The target is a bacterial protein annotated as a putative toxin-antitoxin system toxin component of the PIN family.

Target sequence: MKIVIDTNVVFAALKSQRGASFKLISLLSSERFSIAISVPLVIEYEAILKRGRLSTAITEKDIADFIDFFCYIGDQQEIFFLWRPFLPDSGDDHILEVAVASNCDAIVTYNKRHFKNVEKFGIRVLDPKEFLIELGVIL

Starting nanobody, numbered sequentially along the chain: EVQLVESGGGLVQTGGSLRLSCTASGSISSFLQIGWYRQVPGTQYELVAGILIFGIIYYEDSVKGRFTISRDNAKNTLYLQMNSLKPEDTGMYYCAGPPRRGRSYSWGQGTQVTVSS

This is the structural model for those sequences.
Amino acid sequence: MKIVIDTNVVFAALKSQRGASFKLISLLSSERFSIAISVPLVIEYEAILKRGRLSTAITEKDIADFIDFFCYIGDQQEIFFLWRPFLPDSGDDHILEVAVASNCDAIVTYNKRHFKNVEKFGIRVLDPKEFLIELGVIL
Amino acid sequence: EVQLVESGGGLVQTGGSLRLSCTASGSISSFLQIGWYRQVPGTQYELVAGILIFGIIYYEDSVKGRFTISRDNAKNTLYLQMNSLKPEDTGMYYCAGPPRRGRSYSWGQGTQVTVSS
């Protein structure tokens, strides 16, 4: 199963170690699922994490280490790189574009309302808890 | 590939202490997260204590206040100090985690901890 992880999920994992988002992110490299990424998406991850950590004991090195790992294991979508960096003005369109271009099974997000009608691309929209239930990791 | 080797297990009485060690063949800092897993009889491995993503230290509720995880980067070693041991702590303990440059977890061979009444 291949997914795209929305930035709000990565942010929630930073803020709470007892939530579904943190459990999802802790299962990276566990061979239960794979992720798709793009340069714009990773830039958003880094920006939100660097801002979010300022109210925590989490260091910039911790953020850099996570971003490096995410980039290493992620299936980087080359179509965005090969064609020129054209980004639509919508903050959510690039997430759908990665999911479509990488043939992802799902987008994992807390903002499901932002991804209406993506089912026509064969892509499901799940929150982190729904995804973990589908993996059989929680009930 | 970074290999992990556990040691320090053994037989101890209730209330006793053990210190588990996990030595990496390369750099222990090459792991994004690393922890101690215990095999629950007839089920999956469960994380007992870990140094997780974002540098967060985790303990399973049943071991909080009794177990202490630490890492010595100079010695390439992860430690688990286990105090006030109970018979319920008996099991095979594994050191494991994803390397920063790996697509799967690296696992040690395990070290047996047995706590007698």

Every structure and every change in binding described here is computed from a model of the complex, not measured.

The first mutant combines p.Ile56Leu in CDR2 with p.Arg101Gly and p.Tyr105Asn in CDR3, and the modelled interface improves. Leu56 keeps isoleucine's contacts with target Gln17 and Phe22, while Gly101 largely lets go of target Tyr72. Tyr105 hydrogen-bonded to the backbone of target Ser26; the shorter, polar Asn105 bonds to the backbone of target Ser29 and, through its own backbone, to Glu31. The whole pose shifts, bringing framework Tyr37 and Gln44 against target Ser30 and Arg32. No single substitution can take the credit, and all three pass into the parent, the best design so far.

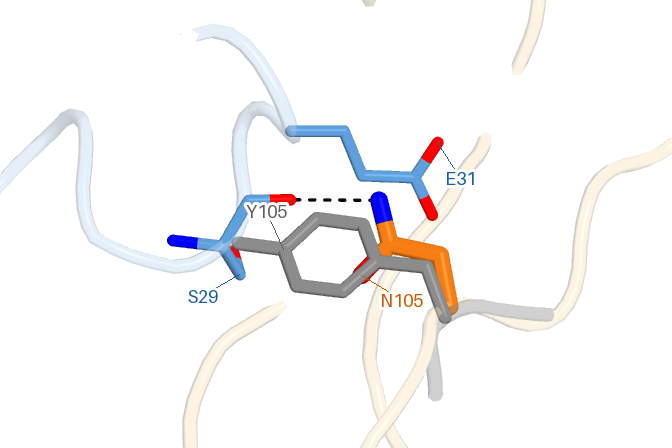
The site of p.Tyr105Asn by target Ser29 and Glu31, with the old binder laid onto the new pose, the old side chain gray, the new one orange and target residues blue. Only one of the repeated predictions is pictured each time, with dashes for its possible hydrogen bonds; the text follows the consensus of the predictions, so the two can differ.

With p.Gln33Ile, p.Phe54Glu, p.Arg103Lys and p.Asn105Phe, computed binding goes down sharply. The model cannot place this mutant reliably, so explanations rest on the parent's contacts. Isoleucine and phenylalanine cannot reproduce the side-chain hydrogen bonds from Gln33 and Asn105 to the target backbone. Glu54 would also bring a negative charge to a greasy patch beside target Asp62.

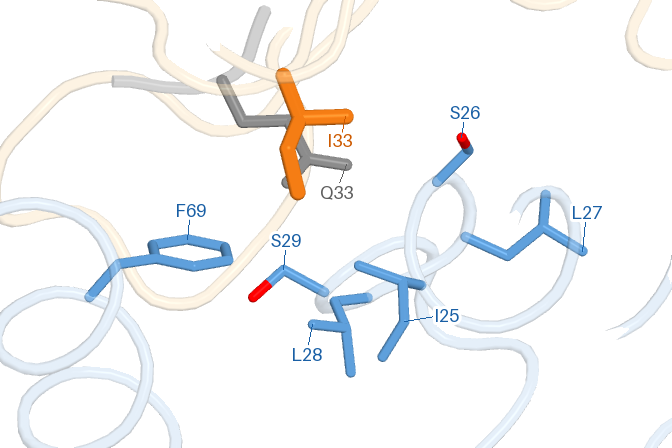
The p.Gln33Ile substitution with target Ile25, Ser26, Ser29 and Phe69.

The pair p.Leu52Ile and p.Arg100Tyr is predicted to be beneficial. In CDR2, Ile52 meets target Phe22 and Ser26 just as leucine did. In CDR3, position 100 trades a salt bridge to target Asp65 for a hydrogen bond and ring contact with target Tyr72. That is the more visible change, although the two are not tested apart. Both join the parent.

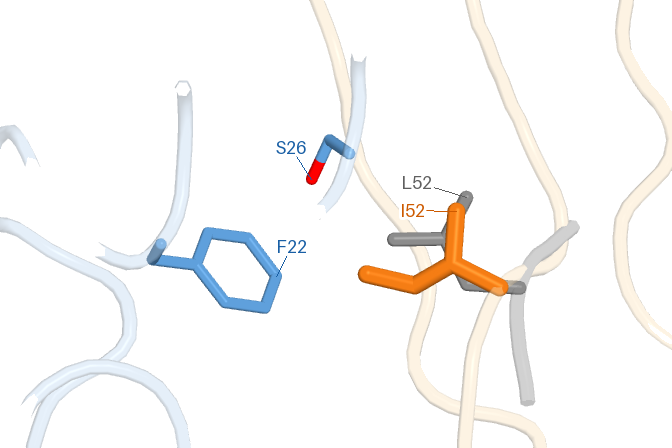
The p.Leu52Ile substitution beside target Phe22 and Ser26.

Combining p.Ile52His, p.Tyr58Ile, p.Tyr100Pro and p.Arg103Pro is expected to hurt badly, and no dependable complex emerges. Histidine would put a polar ring against target Phe22, and isoleucine removes the CDR2 aromatic lying across target Phe22, Lys23 and Ser26. The prolines would constrain CDR3 while removing its hydrogen bond to target Tyr72 and its salt bridge to Asp75.

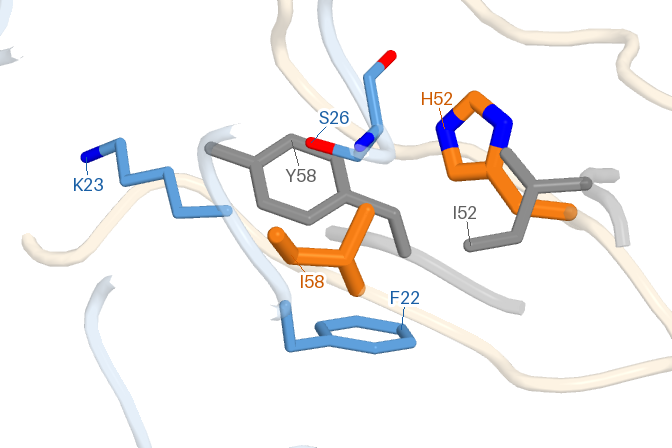
The p.Tyr58Ile and p.Ile52His substitutions near target Phe22, Lys23 and Ser26.

Under p.Tyr100Leu and p.Ser104Pro, the modelled interface deteriorates severely. Leu100 gives up tyrosine's hold on target Tyr72 and only grazes Phe69, while Pro104 loses serine's faint contact with target Glu31. Hydrogen bonds from binder Gln33 and Trp107 vanish too, suggesting that the disturbance spreads beyond CDR3.

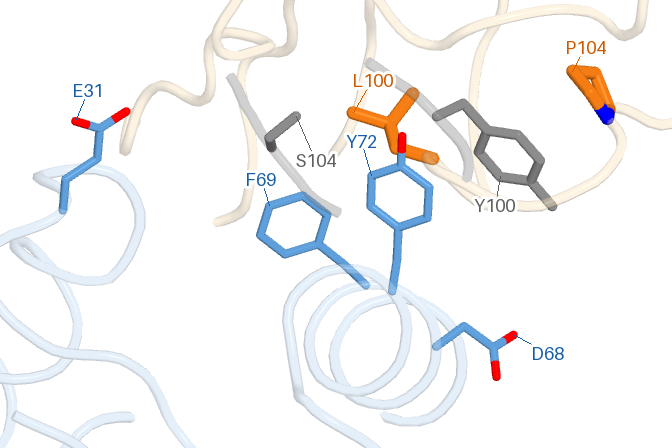
The p.Tyr100Leu and p.Ser104Pro substitutions with target Glu31, Phe69 and Tyr72.

Three adjacent substitutions, p.Gly101Tyr, p.Gly102Val and p.Arg103Asp, are predicted to be strongly deleterious. The binding mode becomes uncertain. Both glycines made little contact, but replacing them together may restrict the loop. A more direct suspect is Asp103, which would face target Asp75 with a like charge where arginine formed a salt bridge.

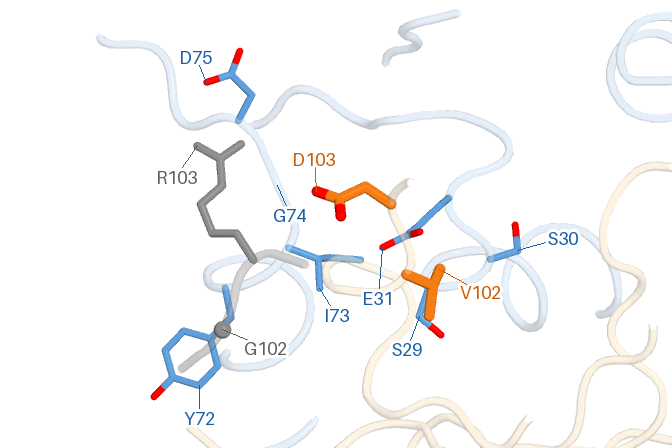
The p.Arg103Asp and p.Gly102Val substitutions, laid onto the parent's pose, near target Tyr72, Ile73 and Asp75.

Computed binding falls steeply with p.Ile57Ser, p.Arg103Tyr and p.Ser104Phe, leaving no trustworthy pose. Binder Ile57 and Ser104 were peripheral, lightly touching target Gln17 and Phe22, and Glu31, respectively. Tyr103 cannot keep the charge pairing with target Asp75, and two neighbouring rings may crowd CDR3.

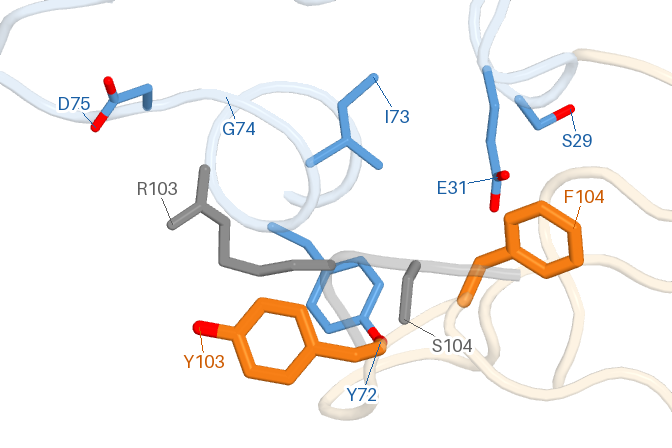
The p.Arg103Tyr and p.Ser104Phe substitutions with target Glu31, Ile73 and Asp75.

A mutant carrying p.Tyr58Ala, p.Pro98Val and p.Gly101Glu is expected to bind far less well. Its placement is unresolved. Alanine is too small to cover target Phe22, Lys23 and Ser26. Valine may fail to preserve the shape that seats Pro98 against target Ser29, Phe69 and Ile73, and Glu101 adds negative charge near an already acidic surface.

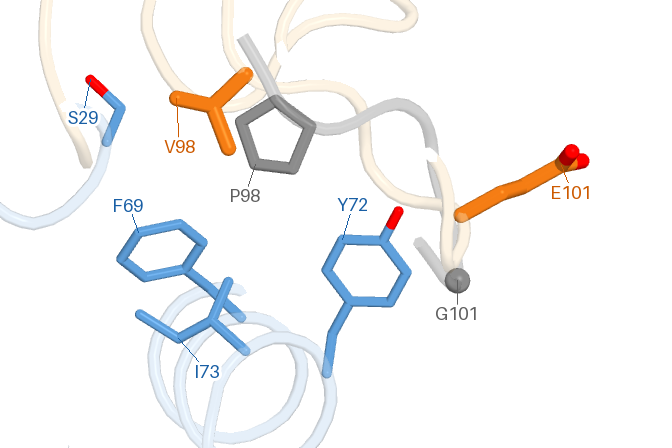
The p.Pro98Val and p.Gly101Glu substitutions near target Ser29, Phe69, Tyr72 and Ile73.

On its own, p.Tyr58Phe is predicted to be neutral. Phenylalanine rests on the same target residues, Phe22, Lys23 and Ser26, so the ring appears sufficient without its hydroxyl. The parent keeps tyrosine.

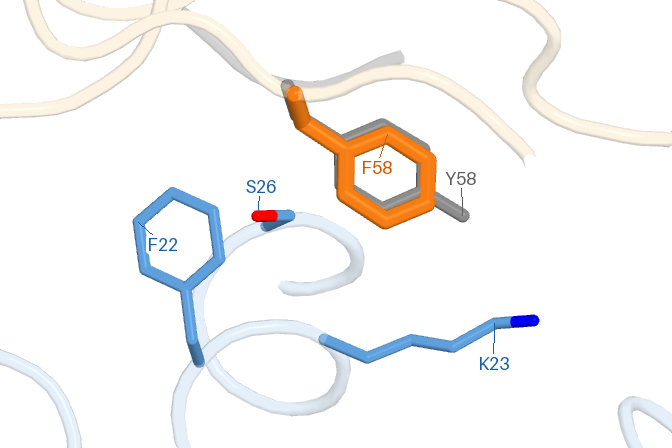
The p.Tyr58Phe substitution against target Phe22, Lys23 and Ser26.

The single substitution p.Gly102Tyr is expected to help. Its own contacts do not explain why, since tyrosine, like glycine, merely brushes target Tyr72 and Ile73. The effect may be indirect: binder Leu32 and Pro98 now reach target Tyr72, and Tyr100 gains contact with target Asp68 while losing its hydrogen bond to Tyr72. This mutant becomes the parent.

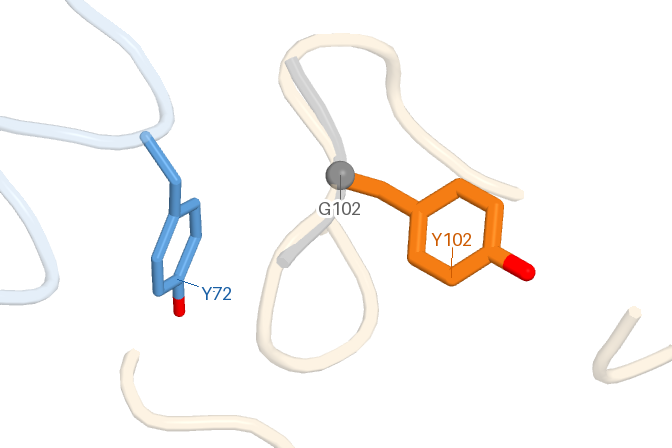
The p.Gly102Tyr substitution beside target Tyr72.

With p.Leu32Ile, p.Phe54Gly, p.Tyr58Phe and p.Tyr102Gln, computed binding goes up. Ile32 in CDR1 retains contact with target Asp65, Phe69 and Tyr72, Phe58 matches the tyrosine it replaces, and Gln102 stays marginal. Gly54 surrenders the ring that lay against target Leu14, Ile58, Asp62 and Phe66. Its neighbours seem to settle in instead: binder Ile52 reaches target Ile25, Ile53 moves from Ile25 and Phe69 to Asp62, and Leu56 reaches Ile58. A large side chain with many contacts can thus be dispensable, although the gain belongs to the set. All four are carried forward.

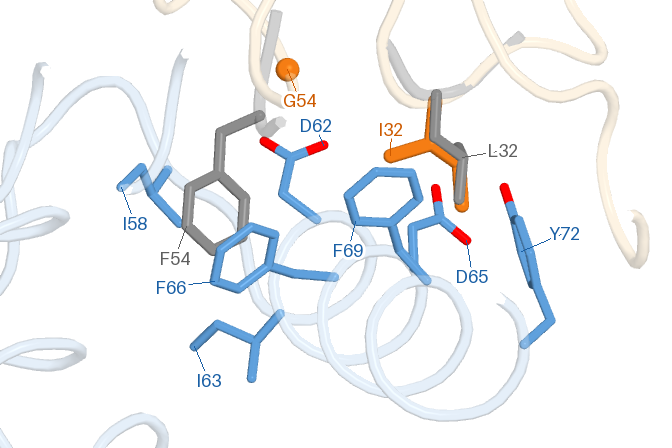
The p.Leu32Ile and p.Phe54Gly substitutions with target Ile58, Asp62, Asp65, Phe66, Phe69 and Tyr72.

The modelled interface deteriorates with p.Arg103Val alone. Arginine lay along target Ile73 and Asp75, whereas valine only skims Tyr72 and Ile73. Binder Ile32 and Pro98 also lose target Tyr72. A short, uncharged side chain probably cannot secure this edge of the site.

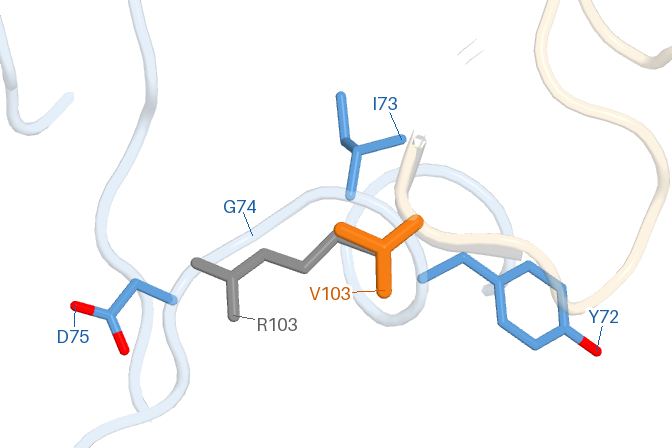
The p.Arg103Val substitution near target Tyr72, Ile73 and Asp75.

Tested singly, p.Gln33Ile is predicted to be deleterious. In CDR1, glutamine hydrogen-bonded to target Ser29 and to the backbone of Ile25 and Ser29. Isoleucine keeps only the contact with target Phe69, and binder Ile32 and Pro98 slip off Tyr72. Nonpolar contact apparently cannot replace the amide's hydrogen bonds here.

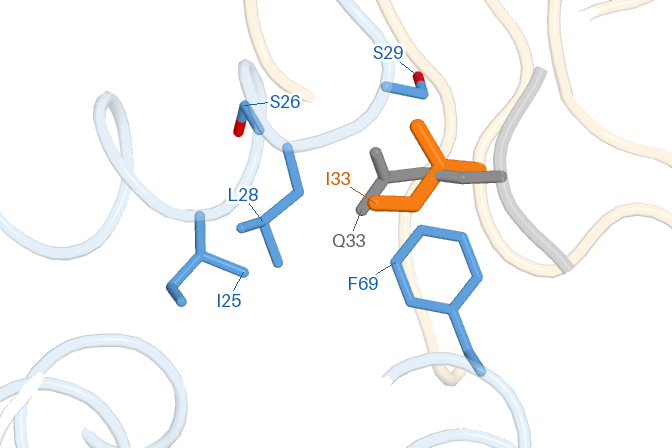
The p.Gln33Ile substitution with target Ile25, Ser29 and Phe69.

Together, p.Ile57Gln, p.Tyr100His, p.Arg103Ser and p.Ser104Tyr lower computed binding greatly, and the model finds no convincing arrangement. Positions 57 and 104 had little contact to lose. Histidine may fall short of the hydrogen bond that Tyr100 now makes to target Asp68, and serine lacks the length and charge of Arg103 beside target Asp75.

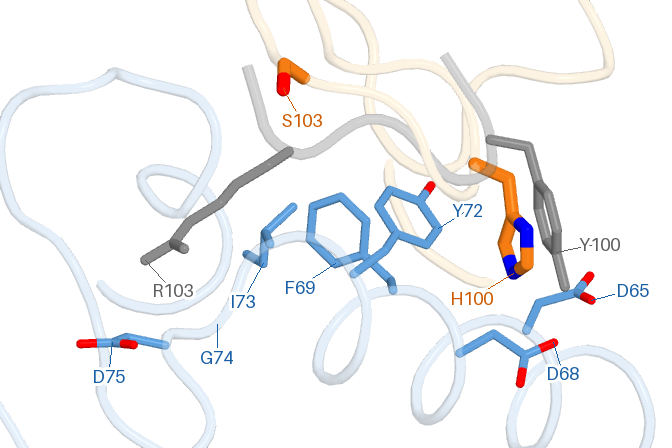
The p.Arg103Ser and p.Tyr100His substitutions, laid onto the parent's pose, with target Asp68, Tyr72 and Asp75.

The combination of p.Gln33Ile, p.Ile52Phe, p.Ile53Ser and p.Leu56Tyr is expected to hurt severely. No pose can be trusted. Besides removing Gln33's hydrogen bonds, it introduces two bulky rings where aliphatic side chains fitted around target Phe22. Serine also strips away most of the nonpolar surface that Ile53 offered target Phe66.

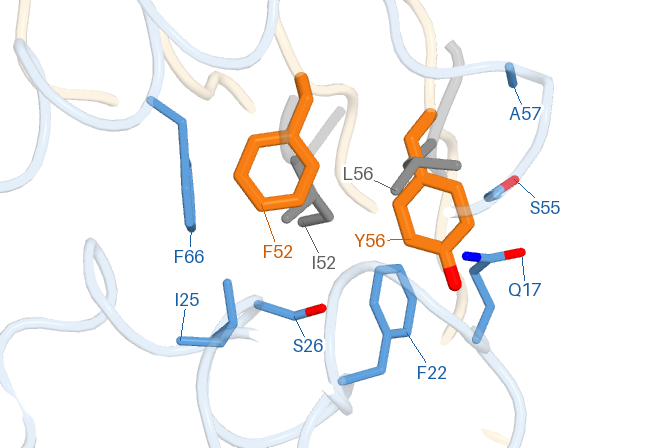
The p.Leu56Tyr and p.Ile52Phe substitutions, laid onto the parent's pose, near target Gln17, Phe22 and Ile25.

For p.Ile52Leu, p.Pro98Lys and p.Asn105Ser, the modelled interface deteriorates greatly. Lys98 gains a salt bridge to target Glu31, and Ser105 adds a hydrogen bond to it. However, position 98 loses target Ser29 and Tyr72, Leu52 loses target Ile25, and framework Trp107 no longer bonds to Glu31. New polar contacts seem unable to compensate for a poorer fit, perhaps because proline helped shape the loop.

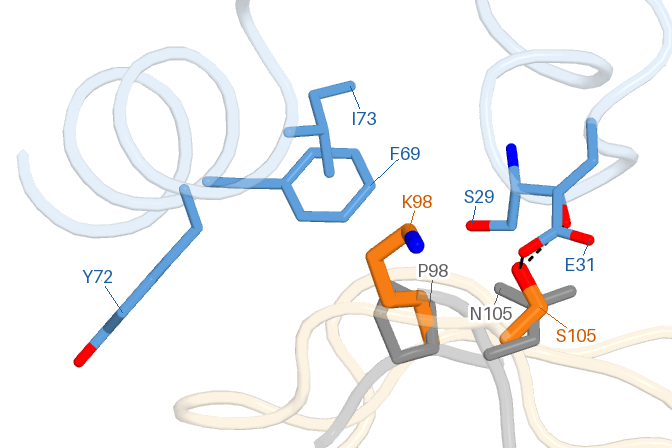
The p.Pro98Lys and p.Asn105Ser substitutions with target Ser29, Glu31, Phe69 and Tyr72.

Introducing p.Ile32Met, p.Ile52Leu, p.Phe58Ile and p.Arg103Met is predicted to be highly deleterious, with no well-defined complex. Met32 and Leu52 conserve the nonpolar character of the residues facing target Phe69 and Phe22. Likelier culprits are the lost ring at position 58 and the lost positive charge beside target Asp75, though the effects cannot be separated.

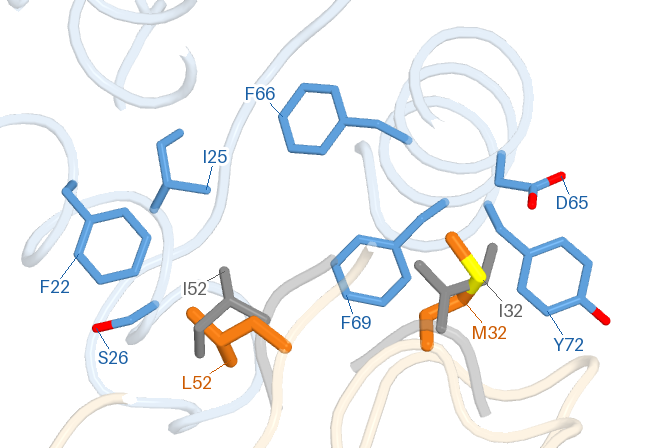
The p.Ile32Met and p.Ile52Leu substitutions near target Phe22, Ile25, Phe69 and Tyr72.

With p.Arg103Lys alone, computed binding is essentially unchanged. Lysine keeps contact with target Ile73, forms a salt bridge with Asp75 and hydrogen-bonds to the backbone of Ile73 and Gly74. Either long, positive side chain appears to serve, and the parent retains arginine.

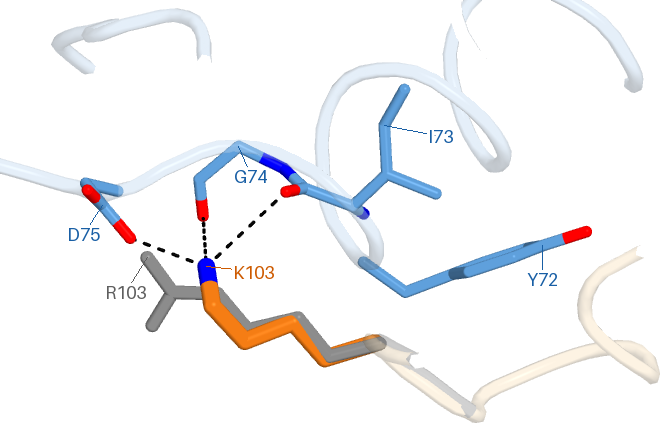
The p.Arg103Lys substitution with target Ile73, Gly74 and Asp75.

The best design is therefore the parent carrying p.Leu32Ile, p.Leu52Ile, p.Phe54Gly, p.Ile56Leu, p.Tyr58Phe, p.Arg100Tyr, p.Arg101Gly, p.Gly102Gln and p.Tyr105Asn. Its interface is modelled with confidence, and its predicted binding is far better than that of the starting nanobody.

Final sequence: EVQLVESGGGLVQTGGSLRLSCTASGSISSFIQIGWYRQVPGTQYELVAGIIIGGLIFYEDSVKGRFTISRDNAKNTLYLQMNSLKPEDTGMYYCAGPPYGQRSNSWGQGTQVTVSS

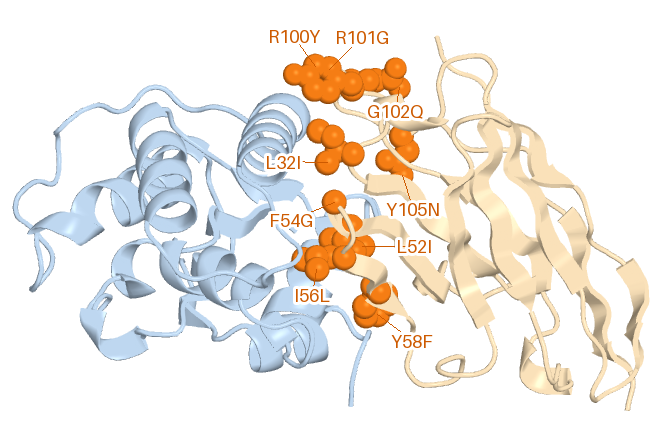
The final complex, with the target pale blue, the binder pale orange and side chains that differ from the start shown as orange spheres.

Against this target, the predictions favor nonpolar cover over two helical patches. Around target Phe22, Ile25 and Ser26, that means aliphatic residues at binder positions 52 and 56 and a ring, phenylalanine or tyrosine, at 58. Around target Phe66, Phe69 and Tyr72, it means Ile32, Ile53, Pro98 and Tyr100, the last also hydrogen-bonding to target Asp68. Binder position 54 can be as small as glycine, and 102 accommodates tyrosine or glutamine.

The target loop from Ser29 to Arg32 is best met by hydrogen-bonding partners: binder Gln33 and Asn105, supported by framework Tyr37, Gln44, Tyr45 and Trp107. Framework Glu60 pairs with target Lys23, and target Asp75 favors arginine or lysine at binder position 103. The clearest things to avoid are replacing Gln33 with a nonpolar residue and putting a short, uncharged one at 103. On weaker evidence from combined substitutions, the predictions also disfavor losing the ring at 58, replacing Pro98, adding prolines to CDR3 and placing acidic residues near the target's aspartates.